Engineer: The target is the AA1-like domain-containing protein from Mycena kentingensis.

Target sequence: MHFSTAFLAAAFLLSGANALNCTQRLSNGVLSVWKTGINFGTKINLDVDPNTFEVVTTTGGQQSVTLTACDANTIVFPGAGEIVTTKGRLETIGGCLGRNSTTGAVRSTPCSADDQAALDQGQLWQFSLVFHPDGEMTGSDREIVPFKKGTFTHIAAGKLELATTQGPSTFFLTFDFVE

Starting minibinder: SPLKGGSVEEKAKKLKPVLVYAALQYEDEEIRNLLAEFFRVLRDKELSEEEKEKELDRIIDAFEERFEKYRA

Here is the predicted structure of the unmutated complex.
Amino acid sequence: MHFSTAFLAAAFLLSGANALNCTQRLSNGVLSVWKTGINFGTKINLDVDPNTFEVVTTTGGQQSVTLTACDANTIVFPGAGEIVTTKGRLETIGGCLGRNSTTGAVRSTPCSADDQAALDQGQLWQFSLVFHPDGEMTGSDREIVPFKKGTFTHIAAGKLELATTQGPSTFFLTFDFVE
Amino acid sequence: SPLKGGSVEEKAKKLKPVLVYAALQYEDEEIRNLLAEFFRVLRDKELSEEEKEKELDRIIDAFEERFEKYRA
């Protein structure tokens, strides 16, 4: 009786302390990748496979993805103060884009409500929200990196992967608004 | 460098995404300082277009040199 009461209170407190607040929808759009480094390559469009929920390269239509903010982390660079970034999710069919722990493939699975679980599952991403070189945010692109440090987006065999090593397959992920 | 072609506006459109990506992905203080310099150059009303082009080319050179250690 007392043990059951204490367990419920502890579980409730732990859940509240680790909960993500991911209710602010920022924008709707589609994903692409570009080769990393100083030589921009051809933009490669991405789709979400409706059968596997994996993120794949495409020359056709693209599944819509929603950027959702979880917590705002504002990075203000000295002297200019213009980069605003946030932690959030990439929501689409099947849930939230994250990492398949077995294969490394990026795929959609049910969204975790727990901050640490979301981080460990690769469901957290970092977006550039505000870029203001001439007084307003312009352009259709947002740069996206994995929020978990030491992870990189790769294209391998036509699939988007999250890897723990940088290599020639490293691409950077961008988001194009569709509104 | 493909980043150096064109007007101030064209250079800025190409350079901004690469600087932002690198600043977010690698947490490199020098790259973050180059990103801050990039914004400062674009906003400086005392610089001519020619002066801005030269400053952006300097930032591109510094970025390419620094980013080399991250190329695979």
């Amino acid at each position: 009786m007392h043990f059951s009461t204490a367990f419920l209170a502890a579980a409730f407190l732990l859940s509240g302390a680790n909960a993500l607040n991911c209710t602010q929808r920022l924008s709707n759009g589609v994903l692409s990748v570009w080769k990393t480094g100083i030589n921009f390559g051809t933009k490669i469009n991405l789709d979400v496979d409706p059968n596997t929920f994996e993120v794949v390269t495409t020359t056709g239509g693209q599944q819509s993805v929603t950027l959702t903010a979880c917590d705002a982390n504002t990075i203000v660079f000295p002297g200019a103060g213009e980069i605003v970034t946030t932690k959030g999710r990439l929501e689409t069919i099947g849930g939230c884009l994250g990492r398949n722990s077995t294969t490394g493939a990026v795929r959609s699975t049910p969204c975790s409500a727990d901050d640490q679980a979301a981080l460990d599952q690769g469901q957290l991403w970092q977006f550039s929200l505000v870029f203001h070189p001439d007084g307003e945010m312009t352009g259709s692109d947002r740069e996206i990196v994995p929020f978990k440090k030491g992870t990189f987006t790769h294209i391998a065999a036509g699939k988007l992967e999250l890897a723990t090593t940088q290599g020639p397959s490293t691409f950077f992920l961008t988001f194009d608004f569709v509104e | 460098s493909p980043l150096k072609g064109g007007s101030v506006e064209e250079k800025a459109k190409k350079l901004k995404p690469v600087l932002v990506y690198a600043a977010l992905q690698y947490e490199d203080e020098e790259i973050r300082n180059l990103l801050a310099e990039f914004f400062r150059v674009l906003r400086d009303k005392e610089l001519s277009e020619e002066e801005k082009e030269k400053e952006l080319d300097r930032i591109i050179d510094a970025f390419e040199e620094r980013f080399e250690k991250y190329r695979a």

Analyst: Every structure and every effect of a substitution here is a computed prediction, not a measurement.

Engineer: The first variant combines Y26G and R40Y. Binder Y26 lies against target F152 and hydrogen-bonds to Q166, while binder R40 only grazes target G79. Is it correct to say this is predicted to outperform the starting design?

Analyst: Incorrect; it is predicted to do far worse, and no reliable bound arrangement emerges. Glycine removes the aromatic ring and can destabilize a helix, which is a plausible cause, but R40Y may contribute. The starting sequence remains the working design.

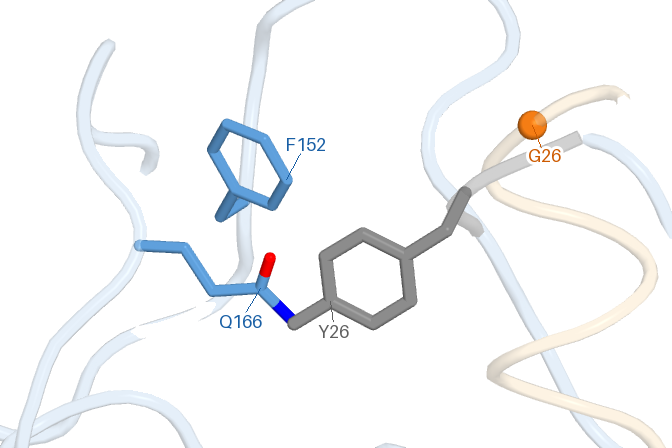
Y26G near target F152 and Q166, with the old side chain gray, the new one orange and target residues blue. Only one of the repeated predictions is pictured each time, with dashes for its possible hydrogen bonds; the text follows the consensus of the predictions, so the two can differ.

Engineer: Next come L42R and R43I in the binder's second helix. L42 has no consistent contact, while R43 forms a salt bridge with target E82 and a hydrogen bond to the A80 backbone. Is this predicted to strengthen or weaken binding?

Analyst: Neither; predicted binding stays about the same, so the working design stands. R42 brushes target M137, and I43 rests against P133 and D134. The lost polar bonds may matter little, or the new contacts may offset them.

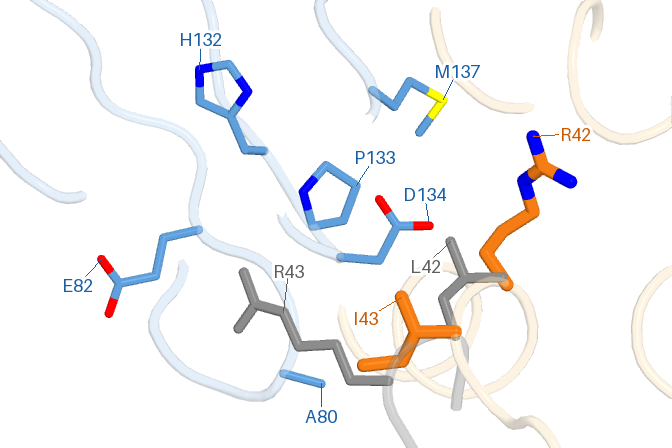
L42R and R43I with target A80, E82, P133, D134 and M137.

Engineer: Binder Y21, in the first helix, sits against target T36, V145 and F172. What is the predicted effect of Y21H?

Analyst: Positive, and it enters the working design. H21 contacts target E143, F172 and L173, and hydrogen-bonds to the backbones of I144 and L173. The smaller ring, with nitrogens that can donate or accept hydrogen bonds, probably suits these strand backbones better. Elsewhere, binder F63 and F67 gain contact with target F40, although binder Y26 loses its hydrogen bond to Q166.

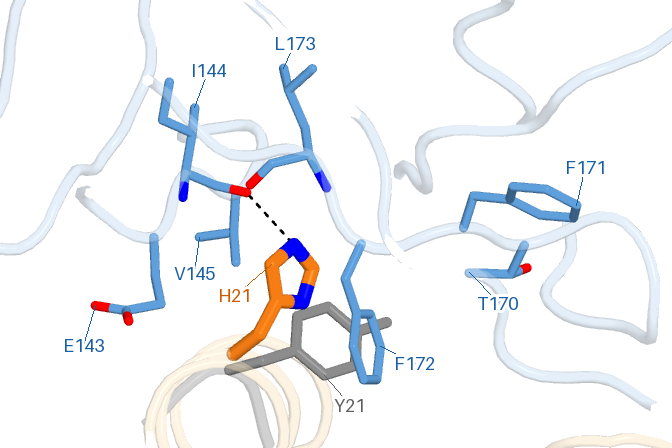
Y21H with target E143, I144, V145, F172 and L173.

Engineer: Imagine a version differing from the working design only by Y26H. The tyrosine still touches target F152 and Q166. How would its affinity compare?

Analyst: Its predicted affinity is lower, so tyrosine stays. H26 keeps the Q166 contact but loses F152. This site seems to favor a larger, less polar ring that can reach the target's phenylalanine.

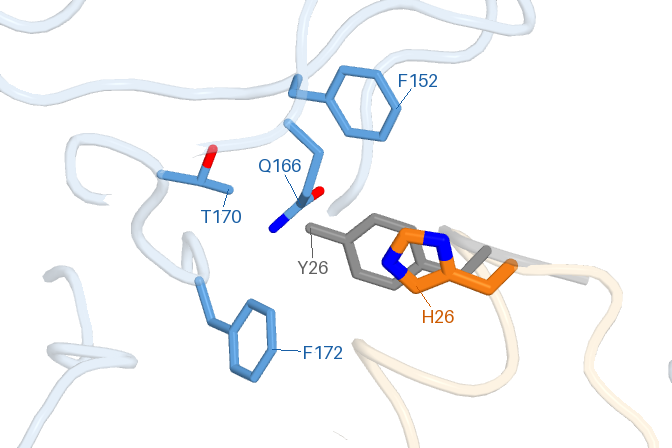
Y26H with target F152, Q166 and F172.

Engineer: Binder V18, in the first helix, meets target F40 and F172. Is the predicted effect of V18L on affinity positive, negative or null?

Analyst: Positive, so the working design takes L18. Leucine keeps both contacts and reaches target W34, while binder Y26 trades Q166 for F172. The longer side chain likely fills this aromatic patch more fully, and leucine also favors helices more than valine does.

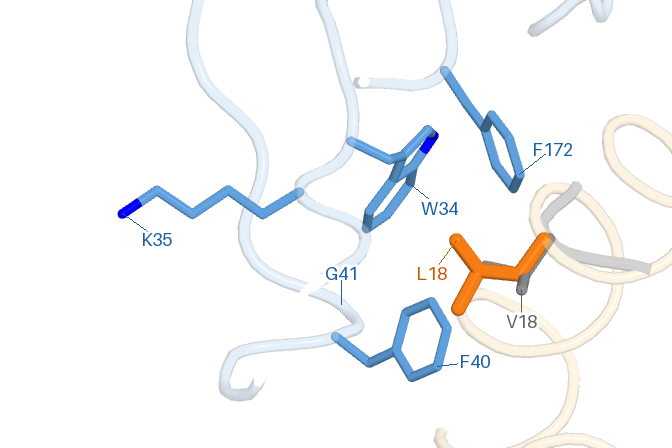
V18L with target W34, F40 and F172.

Engineer: Binder E64, in the third helix, lies beside target F40. Is it correct that E64V is predicted to outperform the working design?

Analyst: Incorrect; predicted performance is on par, and glutamate stays. V64 makes no lasting target contact, and binder L35 loses target I83. The glutamate's contact with F40 appears to contribute little.

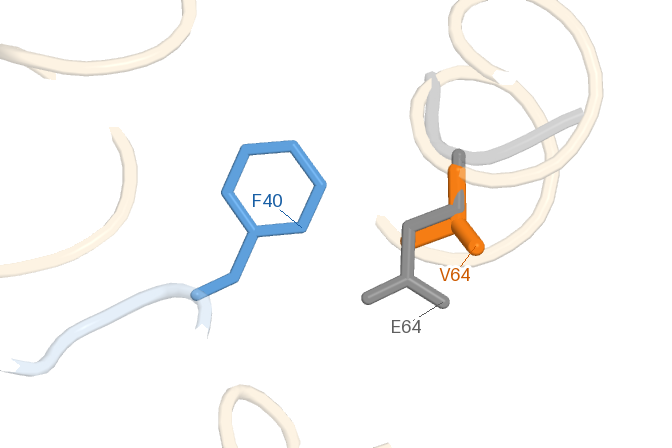
E64V beside target F40.

Engineer: Take V20M with L35H. Binder V20 touches target I83 and E143, and binder L35 touches F77 and I83. Is the pair predicted to strengthen or weaken binding?

Analyst: It is predicted to weaken it, and neither is kept. M20 retains its partners and adds target V130, while H35 holds I83 but loses F77. A polar ring may suit that hydrophobic surface poorly, or methionine may crowd its site; the pair cannot separate these explanations.

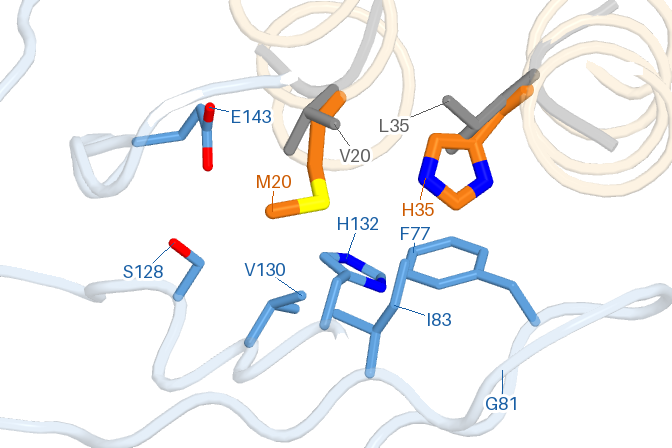
V20M and L35H with target F77, I83, V130 and E143.

Engineer: Now consider A36V and F39A in the second helix. Binder A36 just skims target G81, and F39 rests against it. What is the predicted effect?

Analyst: Positive, and both join the working design. V36 meets target A80, and A39 meets P133. In the first helix, binder K16 and V20 gain target F131, and V8 gains M137. Removing the bulky ring may let the target's loop around F131 settle closer, but neither substitution can take sole credit.

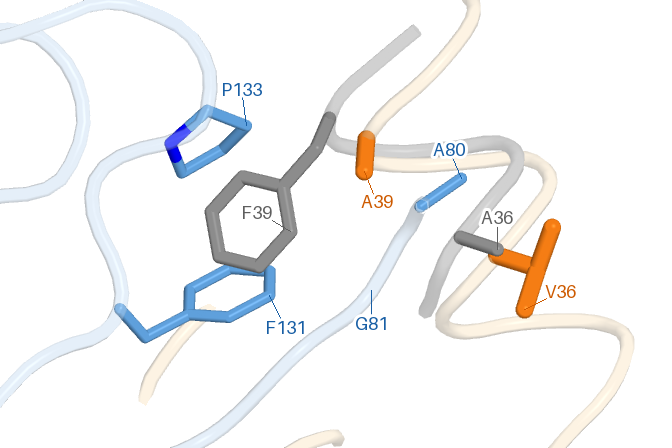
A36V and F39A with target A80, G81, F131 and P133.

Engineer: Imagine changing only L24I. This first-helix leucine nestles among target V76, I83, T85 and V145. How would affinity compare?

Analyst: It is expected to be lower, so leucine remains. I24 keeps T85 and V145 but exchanges V76 and I83 for F77 and Q126. The two residues are the same size, so shape is the likely issue: isoleucine branches closer to the backbone and seems to fit this hollow less well.

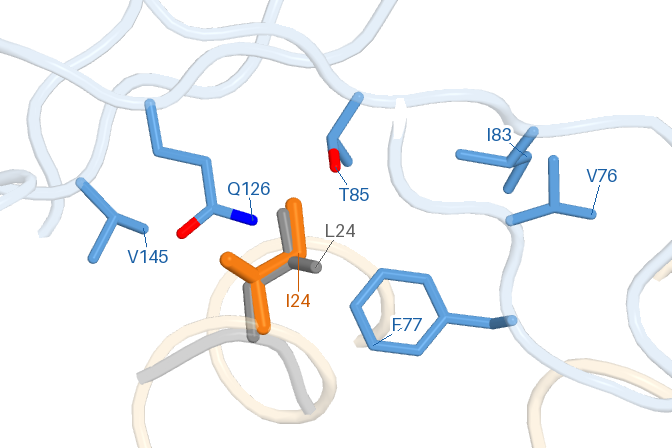
L24I with target V76, F77, I83, T85, Q126 and V145.

Engineer: The next variant pairs K16G with H21Y. Binder K16 touches target F131 and T138, hydrogen-bonds to the D141 backbone and forms a salt bridge with E143. H21 bonds to the I144 and L173 backbones. Is the predicted effect positive, negative or null?

Analyst: Strongly negative, and both are dropped. The binder shifts position, and its P17 and L18 lose target W34. G16 has no stable contact, while Y21 returns to T36, V145 and F172 without the backbone bonds. Losing both polar anchors probably explains the fall, though their shares are unknown.

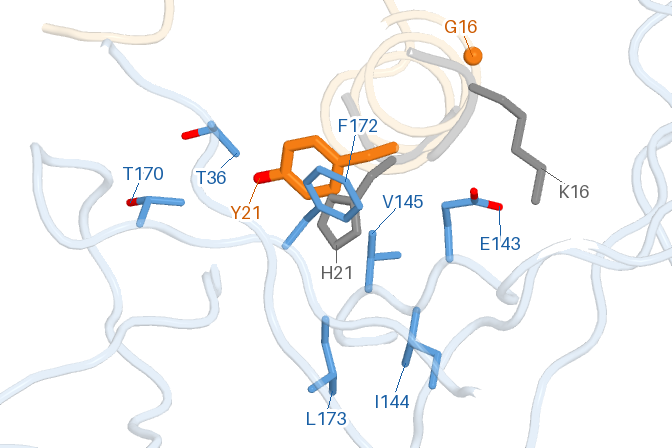
K16G and H21Y with target T36, E143, I144, V145, F172 and L173.

Engineer: In the third helix, binder I60 has no regular target partner, and F67 contacts target T36, F40 and F172. Is it correct that I60W with F67Y is predicted to outperform the working design?

Analyst: Incorrect; it is predicted to underperform and is set aside. W60 reaches target F40, and Y67 keeps the same neighbors. Binder Q25 loses target V145, and Y26 loses F172. The added hydroxyl may be unwelcome among aromatic rings, but this pair does not isolate it.

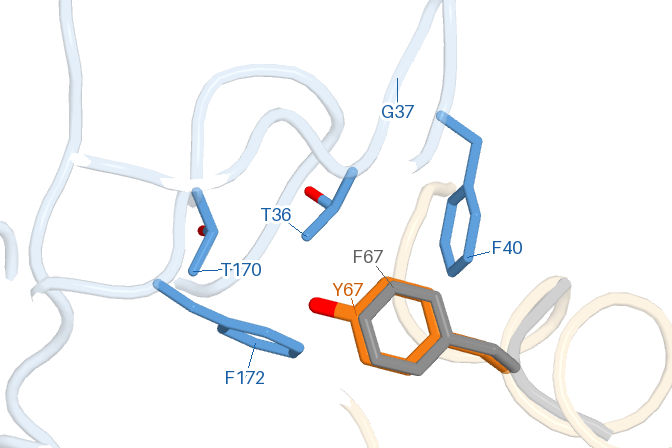
F67Y with target T36, G37, F40 and F172.

Engineer: What about L24I together with I60W? Binder L24 sits among target V76, I83, T85 and V145, and I60 has no settled contact. Is this predicted to strengthen or weaken binding?

Analyst: It is predicted to weaken it, leaving the working design unchanged. W60 again touches target F40, while I24 again loses V76 and I83. Since L24I is unfavorable alone, it could account for the decline, and tryptophan does not rescue it.

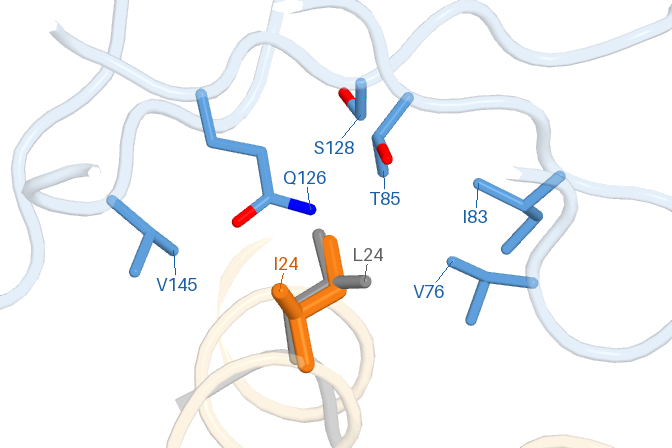
L24I with target V76, I83, T85 and V145.

Engineer: Another variant combines I60W with R71F. Binder I60 makes no persistent contact, while R71 touches target G37 and hydrogen-bonds to the T36 backbone. What is the predicted effect?

Analyst: Neutral, so neither is adopted. W60 meets target F40, and F71 lies against T36, G37 and P168 without the hydrogen bond. Tryptophan is tolerated here, which hints that its partner substitutions drive the earlier losses.

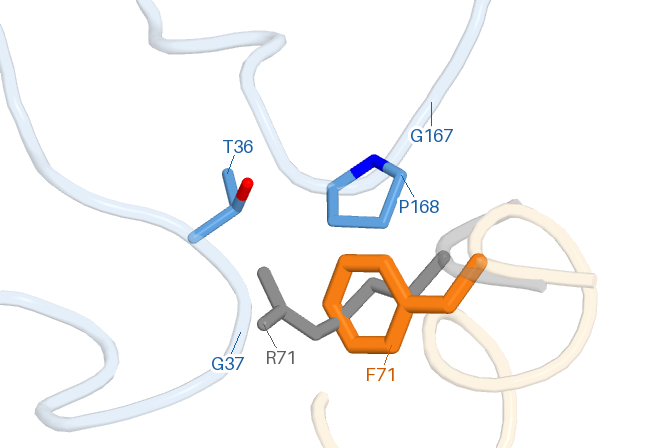
R71F with target T36, G37, G167 and P168.

Engineer: Imagine a version with only L18M. The binder's leucine contacts target W34, F40 and F172. How would its affinity compare?

Analyst: Predicted affinity is roughly unchanged, and leucine stays. M18 keeps those partners and adds target G41, while binder P2 and L3 pick up contacts nearby. Both side chains seem long enough to reach W34, which valine does not, and further contacts bring no evident gain.

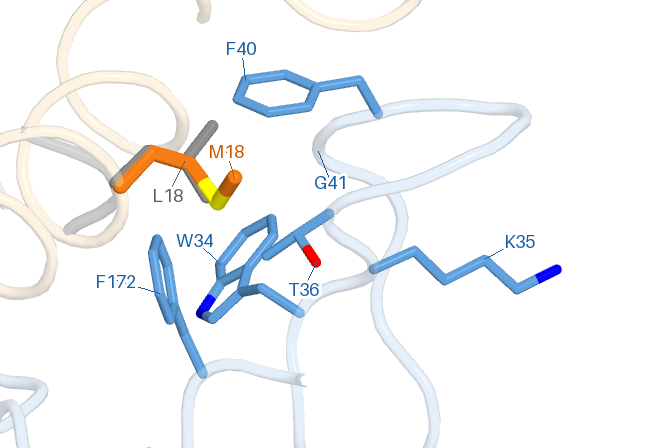
L18M with target W34, F40, G41 and F172.

Engineer: Consider R71F alone, replacing the arginine that touches target G37 and bonds to the T36 backbone. Is the predicted effect positive, negative or null?

Analyst: Null, so arginine is retained. F71 spreads across target T36, G37, G167 and P168. Ring contact with these loops may compensate for the hydrogen bond, or this position near the binder's end may simply matter little.

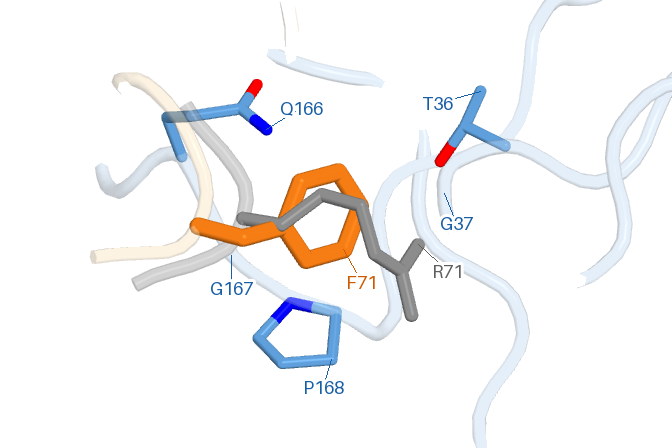
R71F with target T36, G37, Q166, G167 and P168.

Engineer: Take E64V again, now with V36 and A39 present. Binder E64 still touches target F40. Is it correct that this is predicted to outperform the working design?

Analyst: Incorrect; the prediction is again on par, and E64 remains. This time valine does contact target F40, while binder V8 loses M137 and R71 gains a hydrogen bond to the P168 backbone. The outcome is similar with or without the F40 contact, suggesting a permissive position.

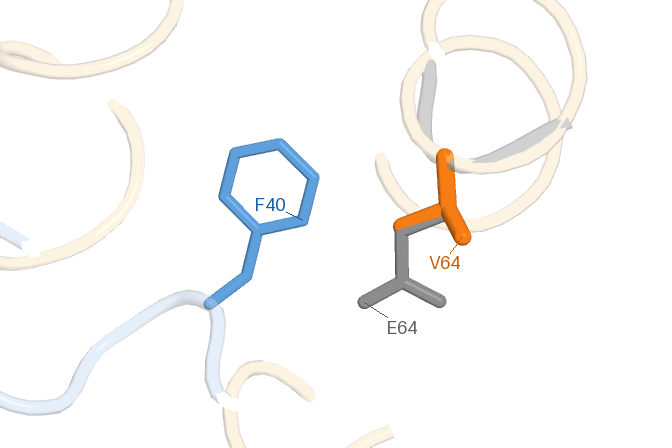
E64V next to target F40.

Engineer: Which design comes out best overall?

Analyst: The one carrying V18L, Y21H, A36V and F39A. It is predicted to bind far better than the start, with a confidently modelled interface.

Final sequence: SPLKGGSVEEKAKKLKPLLVHAALQYEDEEIRNLLVEFARVLRDKELSEEEKEKELDRIIDAFEERFEKYRA

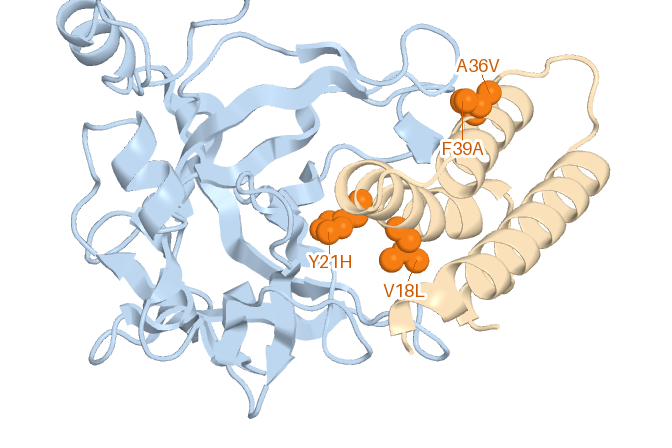
The final complex, with the target pale blue, the binder pale orange and side chains that differ from the start as orange spheres.

Engineer: What does this target want from a binder?

Analyst: The predictions favor a first helix that combines polar anchors with well-fitted hydrophobic side chains. They prefer histidine at binder position 21, bonding to the target's I144 and L173 backbones. Position 18 suits leucine or methionine against target W34, F40 and F172. Position 24 prefers leucine, reaching V76 and I83, and position 26 prefers tyrosine against F152.

With less certainty, because they change only in pairs, the predictions favor binder K16 beside target E143, V20 and L35 at target I83, V36 with a small A39 by the A80 and P133 loops, and F67 against target F40 and F172. Binder positions 42, 43, 60, 64 and 71 appear more tolerant, and added hydrophobic contact there brings no predicted benefit.

The predictions argue against isoleucine at 24, histidine at 26, and combinations that put glycine at 16 or 26, stripping the first helix of side chains that grip the target.